# A Galectin Surface Centred on an Exposed Tryptophan

The most distinctive feature of this site is a tryptophan in a loop, its broad aromatic ring open to a partner. Around it lie other loop residues and the edge of a few strands, with several glutamates nearby. The target is a galectin from the Strongyloidoidea, a group of nematode worms; the chain used may be one domain of a longer protein. Galectins are best known for binding sugars that contain galactose.

Target sequence: MGIGDGVTLSFSKEEYNPSVPFSTSINGFATPQHIRIIGQCQKHAKRFYINFSNDSDIVFHFNVRFDEKCVVRNSTENGSWLEEERFEDSFPFHHCKIFTLDFIANENYVECKYDGQFFTEFSYRKWHTNVSSMEIQGDVELHYISVHKD

The binder is a small, mostly helical protein of 89 residues.

Starting design: NALEEAMRADQQRFAEARYIFRQLEKEGTRAGKQAVIDRLSETVEARLDEDGRLLLRNQDGEWVSIEEFDREYAARRRRYQAEYERLQQ

Here is the predicted structure of the unmutated complex.
């Protein structure tokens, strides 16, 4: 936490070189919150994913699949997967390459940037989009994570 | 139930509108933008204004910008949420 010139300060949570699997609690994910992940896909990576979850379900699943050359997005409802989204068919991830992913909160969708450029957005399907945790698993090395709190 | 069906239909229209908007951003010509609309507009009515900007038809039958469409959806989403919680009492 920092002190500014009488302005309201947001508190960010930073993690340096965390282990995978990575998990952290967060207190919602709403404008103007922003999550930044700097990582590196492993040499022989097949998949890694990021889940943003509430108490009951995965609100937003972001699954990088080298074996399918696709980033698959989805949500769960009562523990069951809904329809997959694959329709921005670019695949910008490369083995061994360091990347930056940014997830930028909006009220009814999340914007995703890859290396600072718009990649995709995901419109929420759930009644409750108050995310309470984020987890990262799979064939990725994490260098830096920034999680803004309100 | 009827509330859940209404919400899902509205969410599908919102997601379609957002997708159209993002695909239009990739197009540099009016003809290309019109082709995107023709291909993707299924549940939401969309058109271009004279300057090539996206207009979407809202629930009142008015043509509105993506910003206004987003705002109106957010307001309806909050009402759906409130009603859903009331019915769970």

The tryptophan is the target's Trp127. In the starting design, the binder's Leu3, Glu4, Met7, Tyr80, Gln81 and Tyr84 packed against it. On helix 1, Arg18 and Arg22 paired with the target's Glu121, and Arg22 also with Glu111. On helix 3, Arg77 reached the backbone of the target's Lys126.

All structures and outcomes here were computed, not measured, so experiments might tell a different story. Each mutant was compared with the baseline, the best design so far, and replaced it only if predicted to bind better.

1. The first mutant carried two changes on helix 3: tyrosine 73 to phenylalanine and arginine 78 to asparagine. Tyr73 had packed on the target's Asn108, and Arg78 had formed a salt bridge with its Glu107. The mutant was predicted to bind worse. Phe73 still packed on Asn108, but Asn78 had no steady contact. Either the lost hydroxyl or the lost charge might have contributed.

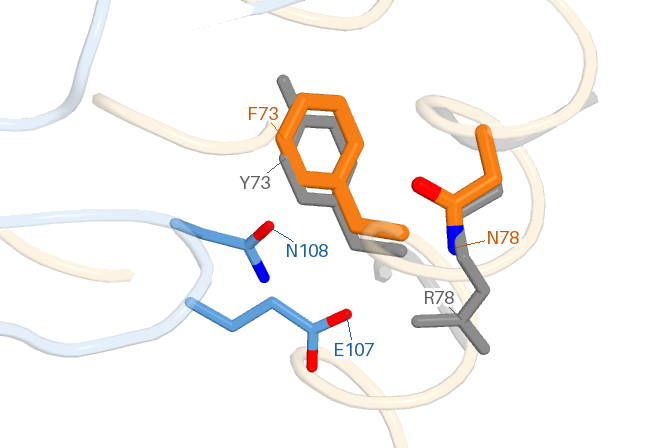
Close-up of tyrosine 73 to phenylalanine and arginine 78 to asparagine, with the old side chains gray, the new ones orange and the target's Glu107 and Asn108 blue. Only one of the repeated predictions is pictured each time, with dashes for its possible hydrogen bonds; the text counts only contacts that most of the models share.

2. Next came glutamate 4 to aspartate on helix 1 and tyrosine 80 to glutamine on helix 3. Both old residues had packed on the target's Trp127. This mutant was predicted to bind far worse, and in a different pose. Asp4 now paired with the target's Arg36, while Gln80 touched nothing steadily. Losing an aromatic ring beside Trp127 may have weakened the original arrangement, though the shorter acid could also have mattered.

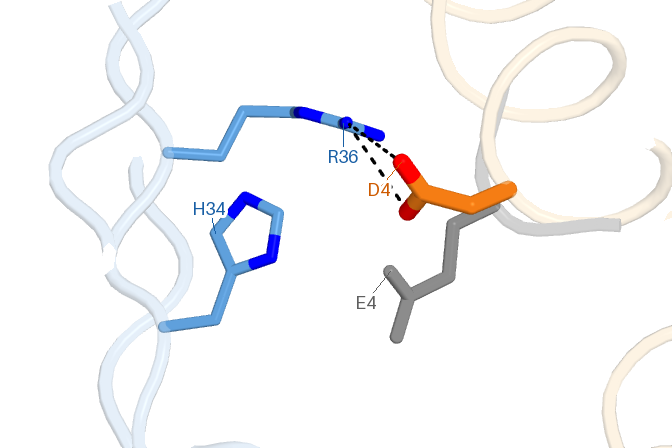
Close-up of glutamate 4 to aspartate near the target's His34 and Arg36, with the old binder laid onto the new pose.

3. Glutamine 11 to glycine, on helix 1, was combined with arginine 78 to asparagine. Gln11 had packed on the target's Arg125, and Arg78 had paired with Glu107. The mutant was predicted to bind about as well as the baseline, which therefore stayed. Gly11 had no steady contact, and Asn78 only grazed Glu107. The likely reading is that neither side chain was critical here, although one change could have offset the other.

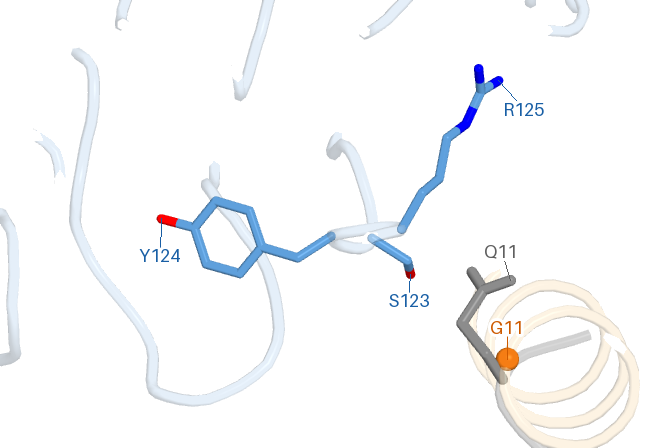
Close-up of glutamine 11 to glycine beside the target's Ser123, Tyr124 and Arg125.

4. Tyrosine 19 to arginine, on helix 1, was paired with isoleucine 66 to methionine, on helix 3. Tyr19 had packed on the target's Phe87; Ile66 had made no steady contact. This mutant was predicted to bind better, so both changes passed into the baseline. Neither new residue held a steady contact, but the binder's Asp70 gained a hydrogen bond to the target's Asn108. That gain may have helped, though the contacts do not show how the changes produced it.

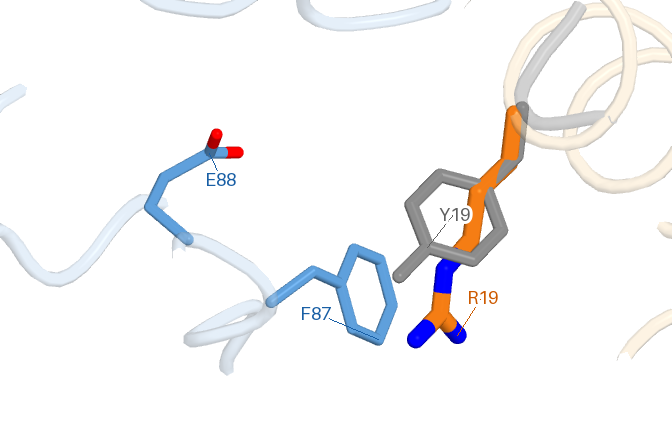
Close-up of tyrosine 19 to arginine near the target's Phe87 and Glu88.

5. Arginine 22 to leucine and tyrosine 73 to threonine followed. Arg22 had packed on the target's Phe118 and Glu121 and formed a salt bridge with Glu121; Tyr73 had packed on Asn108. The prediction was far worse binding, and the model could not place the mutant with confidence. Leucine cannot pair with an acid, and threonine has no ring, so either loss may have contributed.

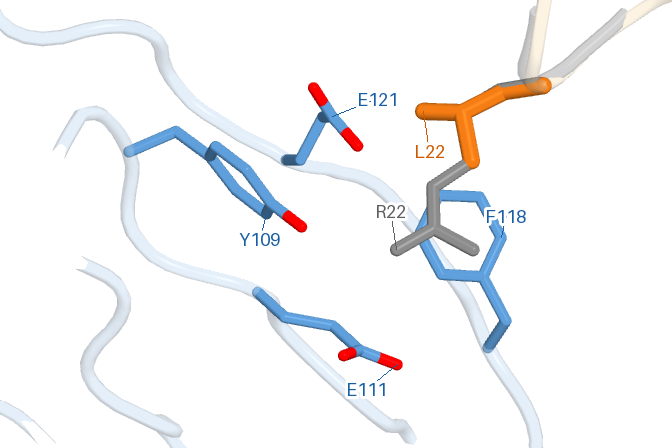
Close-up of arginine 22 to leucine, laid onto the earlier design's pose, with the target's Tyr109, Glu111, Phe118 and Glu121.

6. Arginine 47 to methionine lay on the binder's first strand, away from any steady target contact. With it came glutamine 81 to arginine on helix 3, where Gln81 had packed on the target's Trp127 and His128. No real difference in binding was predicted. Arg81 kept its contact with His128 but lost the one with Trp127, which other binder residues still covered; that may be why the loss cost little.

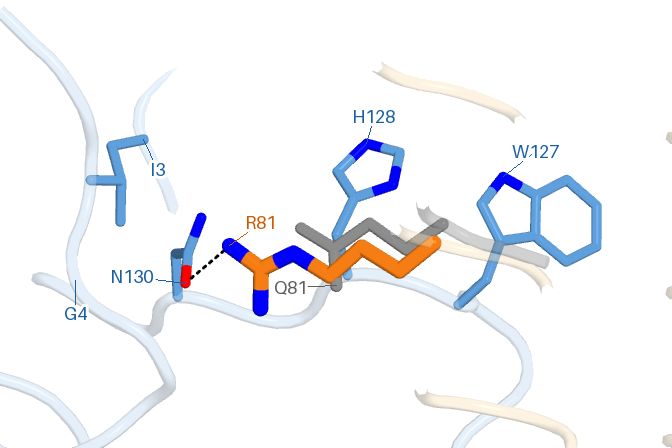
Close-up of glutamine 81 to arginine, with the target's Ile3, Gly4, Trp127, His128 and Asn130.

7. Alanine 15 to methionine and aspartate 70 to histidine were tried together. Ala15 had only grazed the target's Ser123, while Asp70 had hydrogen-bonded to Asn108 through both its side chain and its own backbone. The mutant was predicted to bind far worse, with no reliable placement. A bulkier residue at 15 may have crowded the interface, or histidine may have served Asn108 less well; the pair cannot be separated.

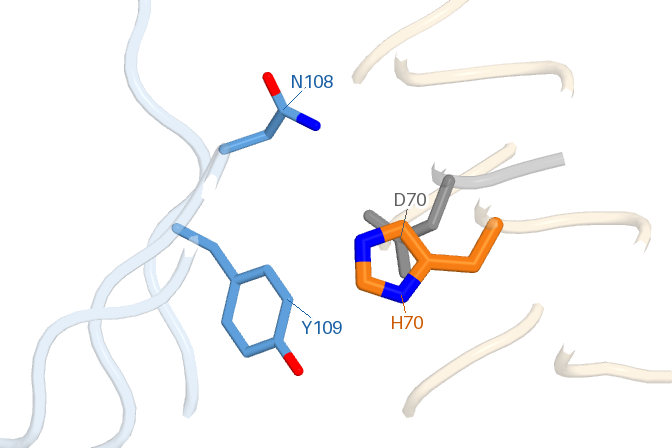
Close-up of aspartate 70 to histidine beside the target's Asn108 and Tyr109.

8. Two arginines were replaced: arginine 18 by phenylalanine and arginine 77 by valine. Arg18 had hydrogen-bonded to the target's Tyr109 and paired with Glu121, packing on both. Arg77 had hydrogen-bonded to Asn108 and to the backbone of Glu107, Lys126 and Trp127, while also packing on Trp127. Far worse binding was predicted, and the pose was uncertain. Neither new side chain can form hydrogen bonds or salt bridges, a plausible reason for the drop.

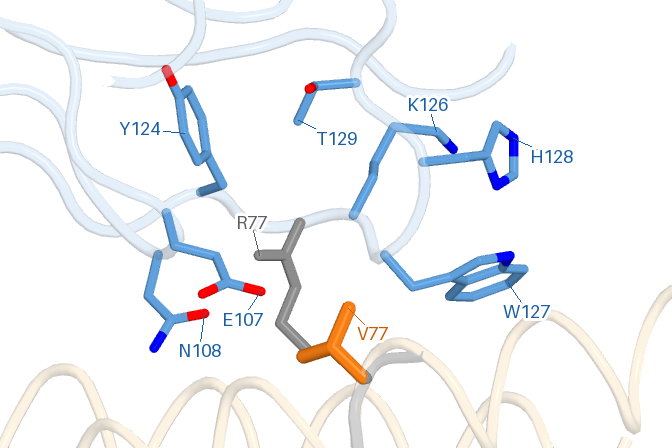
Close-up of arginine 77 to valine, laid onto the earlier design's pose, with target residues including Glu107, Asn108, Lys126 and Trp127.

9. Position 77 changed again, arginine to tyrosine, alongside alanine 74 to glutamine. Arg77 had its network around Asn108 and Trp127; Ala74 had packed on the target's Glu107. This mutant was predicted to bind worse. Tyr77 packed on Asn108 and Trp127 and kept a hydrogen bond to the backbone of Lys126, but Gln74 made only glancing contacts, and Asp70 lost its hydrogen bonds to Asn108. Tyrosine probably replaced only part of what the arginine had done.

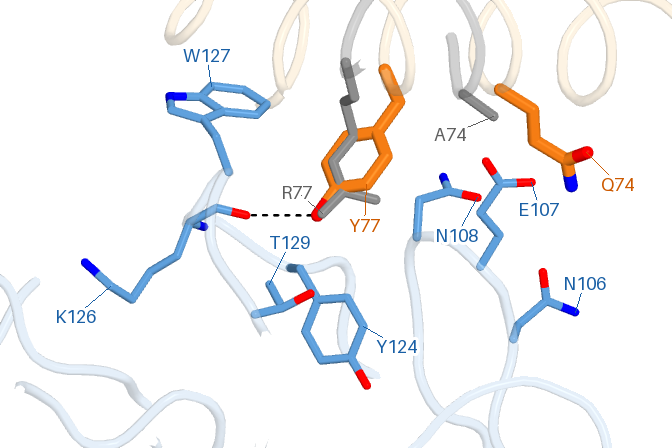
Close-up of arginine 77 to tyrosine and alanine 74 to glutamine, with target residues including Glu107, Asn108, Lys126 and Trp127.

10. On helix 1, phenylalanine 14 to tyrosine was joined by arginine 22 to isoleucine. Phe14 had packed on the target's Asn108 and Ser123; Arg22 had packed on Phe118 and Glu121 and paired with Glu121. Predicted binding was essentially unchanged. Tyr14 kept its packing and added a hydrogen bond to Asn108, while Ile22 kept its packing without the salt bridge. The new hydroxyl may have balanced the lost charge.

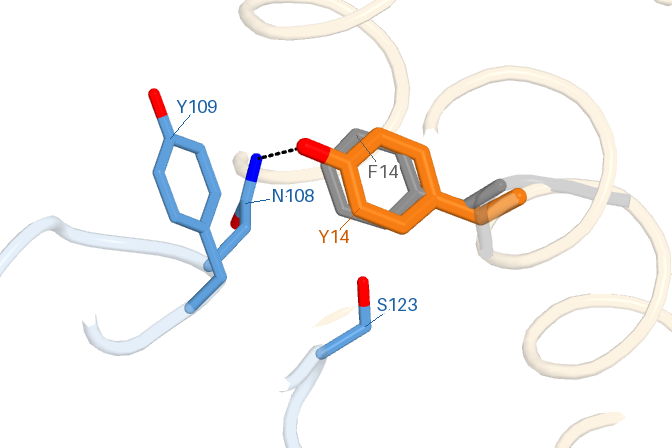
Close-up of phenylalanine 14 to tyrosine, with the target's Asn108, Tyr109 and Ser123.

11. Glutamine 11 to methionine and alanine 74 to leucine both enlarged the nonpolar surface. Gln11 had packed on the target's Arg125, and Ala74 on Glu107. The mutant was predicted to bind about equally well. Met11 reached Arg125, Lys126 and Trp127, and Leu74 touched Glu107 and Asn108, but the binder's Lys26 lost a salt bridge with the target's Asp89. That loss may have offset the added packing.

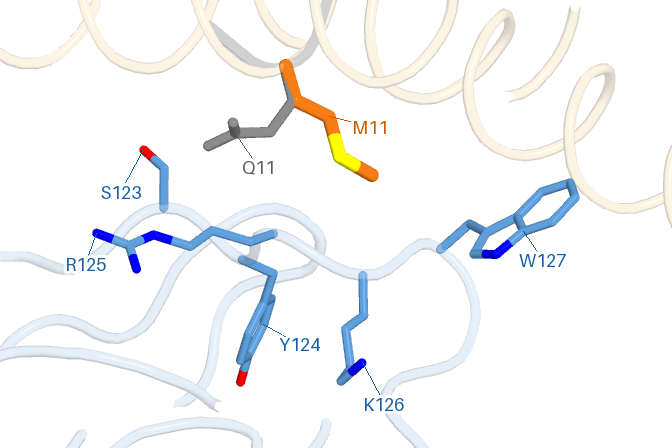
Close-up of glutamine 11 to methionine, with the target's Ser123, Tyr124, Arg125, Lys126 and Trp127.

12. Arginine 22 to serine was combined with arginine 77 to leucine. The first had paired with the target's Glu121 and packed on Phe118; the second had held Asn108, Trp127 and nearby backbone. The mutant was predicted to bind far worse, and its pose could not be trusted. Two positive charges were gone, and neither shorter side chain could be expected to replace an arginine's reach.

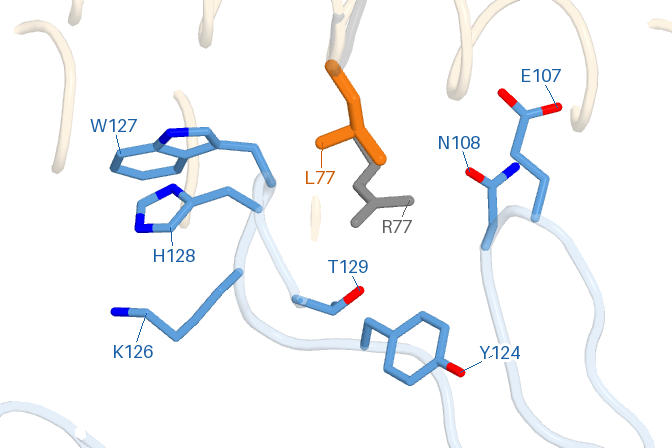
Close-up of arginine 77 to leucine, laid onto the earlier design's pose, with target residues including Glu107, Asn108, Lys126 and Trp127.

13. Arginine 8 to lysine kept a positive charge, while arginine 18 to glutamate reversed one. Arg8 had paired with the target's Glu77, and Arg18 with Glu121, as well as contacting Tyr109. Binding was predicted to be far worse, without a dependable pose. The reversal is the likelier culprit, since it would set a glutamate near the target's Glu121, but the lysine was not tested alone.

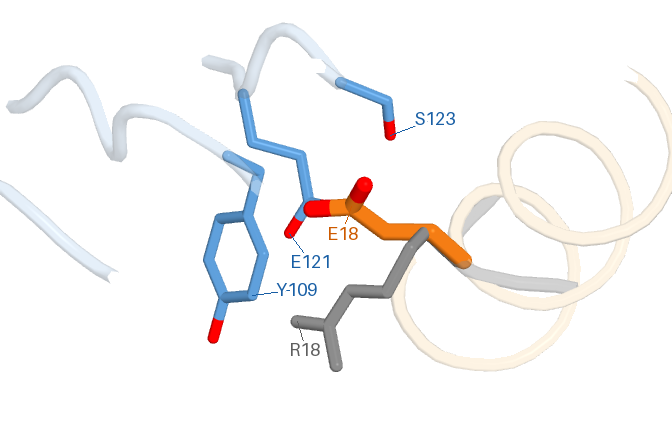
Close-up of arginine 18 to glutamate, laid onto the earlier design's pose, with the target's Tyr109, Glu121 and Ser123.

14. Methionine 7 to lysine and arginine 22 to phenylalanine came next. Met7 had packed on the target's Trp127; Arg22 had contacted Phe118 and Glu121, pairing with the latter. Again the mutant was predicted to bind far worse, and the model settled on no clear pose. One change put a charge where a nonpolar side chain had met Trp127, and the other removed a charge facing an acid; both may have hurt.

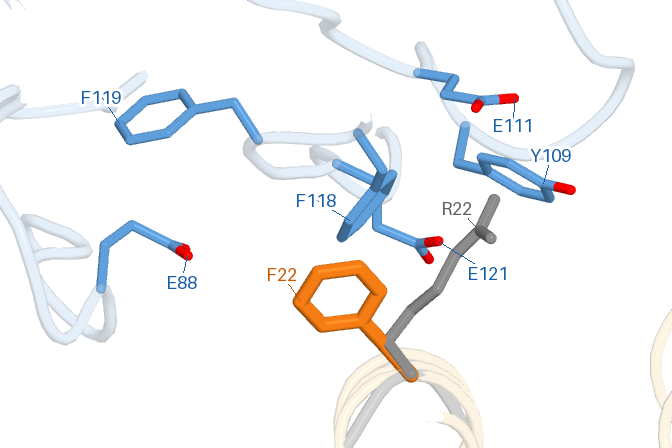
Close-up of arginine 22 to phenylalanine, laid onto the earlier design's pose, with target residues including Glu111, Phe118 and Glu121.

15. Alanine 15 to valine was a small enlargement; arginine 77 to alanine was a severe trimming. Ala15 had grazed the target's Ser123, and Arg77 had its hydrogen bonds around Asn108 and Trp127. The mutant was predicted to bind far worse. Val15 touched Ser123 as lightly as before, whereas Ala77 barely reached Asn108 and Trp127, and Asp70 lost its hydrogen bonds to Asn108. The missing arginine is the likelier cause.

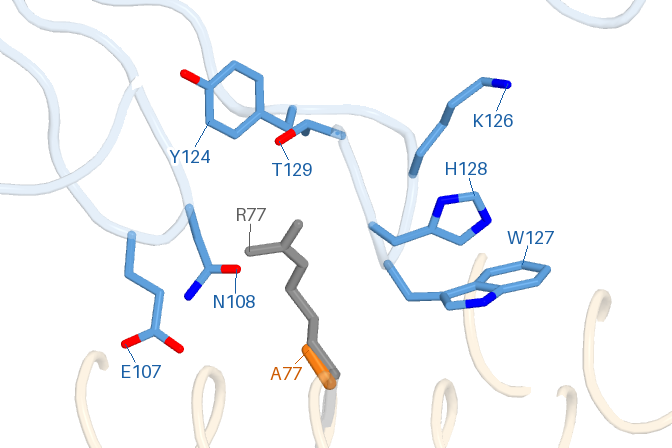
Close-up of arginine 77 to alanine, with target residues including Glu107, Asn108, Lys126 and Trp127.

16. Glutamine 11 to phenylalanine accompanied arginine 77 to glutamate. Gln11 had packed on the target's Arg125, and Arg77 had made the network already described. Far worse binding was predicted. Phe11 packed on Ser123 and Arg125, but Glu77 made only faint contacts with Asn108 and Trp127, and Asp70's hydrogen bonds to Asn108 disappeared. An acid so near the target's Glu107 was probably unfavorable.

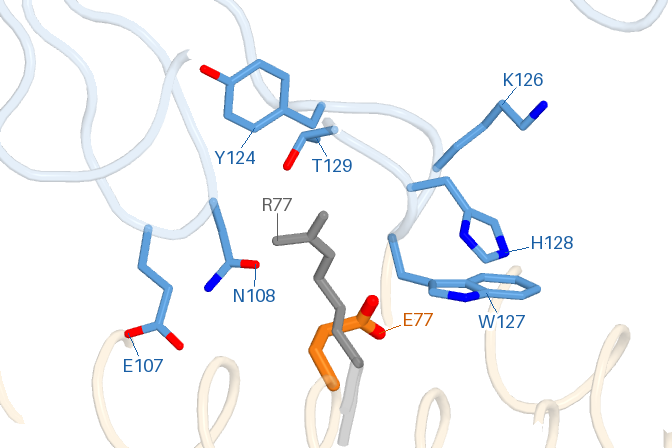
Close-up of arginine 77 to glutamate, with target residues including Glu107, Asn108, Lys126 and Trp127.

17. Glutamine 11 to alanine was tried with glutamine 59 to glutamate, the latter in a binder loop with no steady target contact. Gln11 had packed on the target's Arg125. The mutant was predicted to bind better, and both changes joined the baseline. Ala11 still packed on Arg125, while Met7 gained contact with Lys126, Arg77 with Tyr124, and Tyr80 with Trp127. The smaller residue may have allowed closer packing nearby, though the part played by Glu59 is unknown.

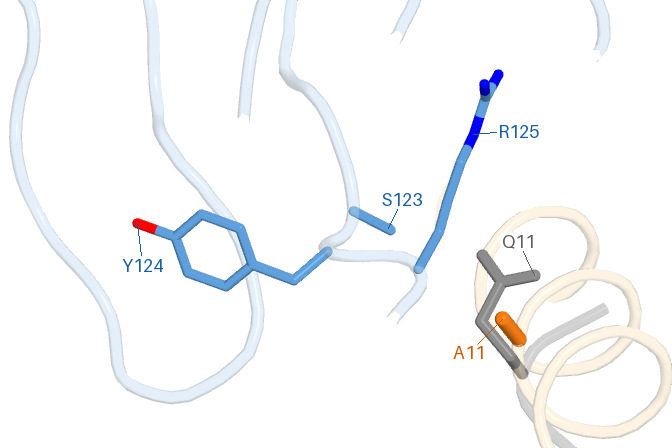
Close-up of glutamine 11 to alanine, with the target's Ser123, Tyr124 and Arg125.

18. Two helix 3 changes followed: alanine 74 to glutamate and tyrosine 84 to leucine. Ala74 had packed on the target's Glu107, and Tyr84 on Trp127. This mutant was predicted to bind far worse, with its placement unresolved. A glutamate beside Glu107 would bring like charges together, and leucine lacks the ring that had met Trp127; either could explain the fall.

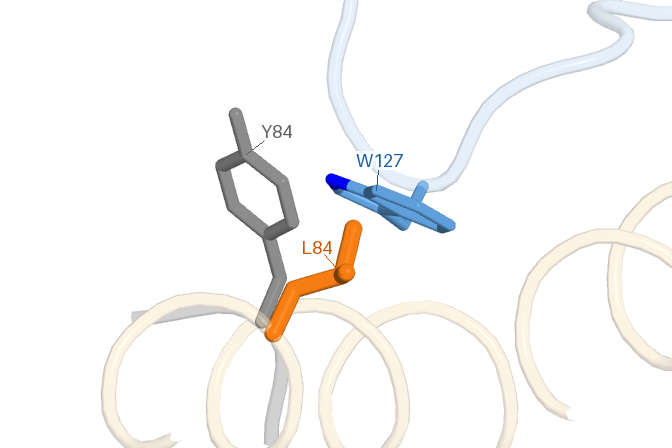
Close-up of tyrosine 84 to leucine, laid onto the earlier design's pose, with the target's Trp127.

19. Arginine 19 to phenylalanine was paired with aspartate 70 to asparagine. Arg19 had packed on the target's Phe87 in this baseline, and Asp70 had hydrogen-bonded to Asn108 through its side chain and backbone. The mutant was predicted to bind worse, yet Phe19 still packed on Phe87 and Asn70 kept both kinds of hydrogen bond. The contacts do not explain the result; the loss of a charge at each position is one possibility.

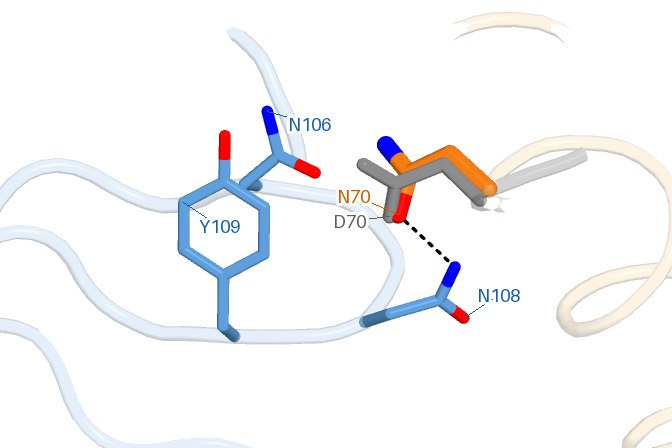
Close-up of aspartate 70 to asparagine, with the target's Asn106, Asn108 and Tyr109.

The best design overall was therefore the mutant from paragraph 17. It differed from the start by tyrosine 19 to arginine, isoleucine 66 to methionine, glutamine 11 to alanine and glutamine 59 to glutamate, and was predicted to bind far better than the starting design.

Final design: NALEEAMRADAQRFAEARRIFRQLEKEGTRAGKQAVIDRLSETVEARLDEDGRLLLRNEDGEWVSMEEFDREYAARRRRYQAEYERLQQ

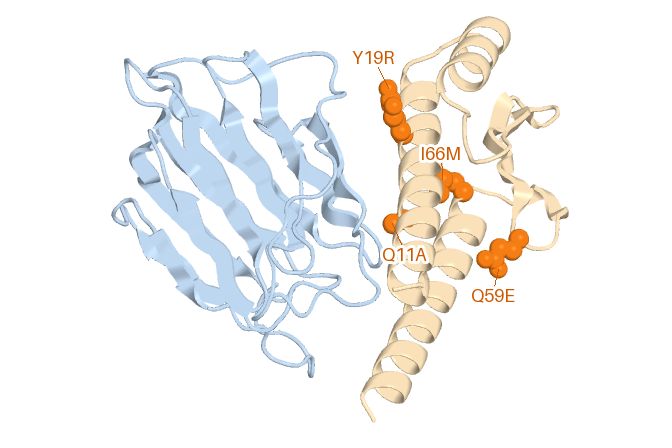
The whole final complex, with the target pale blue, the binder pale orange and the side chains that differ from the start shown as orange spheres.

**What this target wants from a binder**

The predictions favor a binder that covers Trp127 while placing positive charge near the target's acids. The clearest position is 77: every replacement of its arginine, whether nonpolar, aromatic or acidic, was predicted to bind worse, each time with a different partner change. An arginine there can serve Asn108, Trp127 and the nearby backbone together.

Arginine also looks well suited to position 18, facing Tyr109 and Glu121, although both replacements came with other changes. Position 22 is less strict. Arginine suits Glu111 and Glu121, but isoleucine was tolerated alongside tyrosine 14. The salt bridge from position 78 seems dispensable in some settings.

Around Trp127, the predictions favor keeping Met7 and the aromatic rings of Tyr80 and Tyr84, with the caution that none was changed alone. Position 81 accepted arginine. Position 11 tolerated glycine and methionine, and alanine appeared in the best design. At position 74, small or nonpolar residues fared better than glutamine or glutamate, though their partner changes blur the comparison. Aspartate 70 is worth keeping for Asn108.

What to avoid, on these predictions, is an acid facing Glu107 or Glu121, the loss of arginine 77, and the removal of several contacts around Trp127 at once.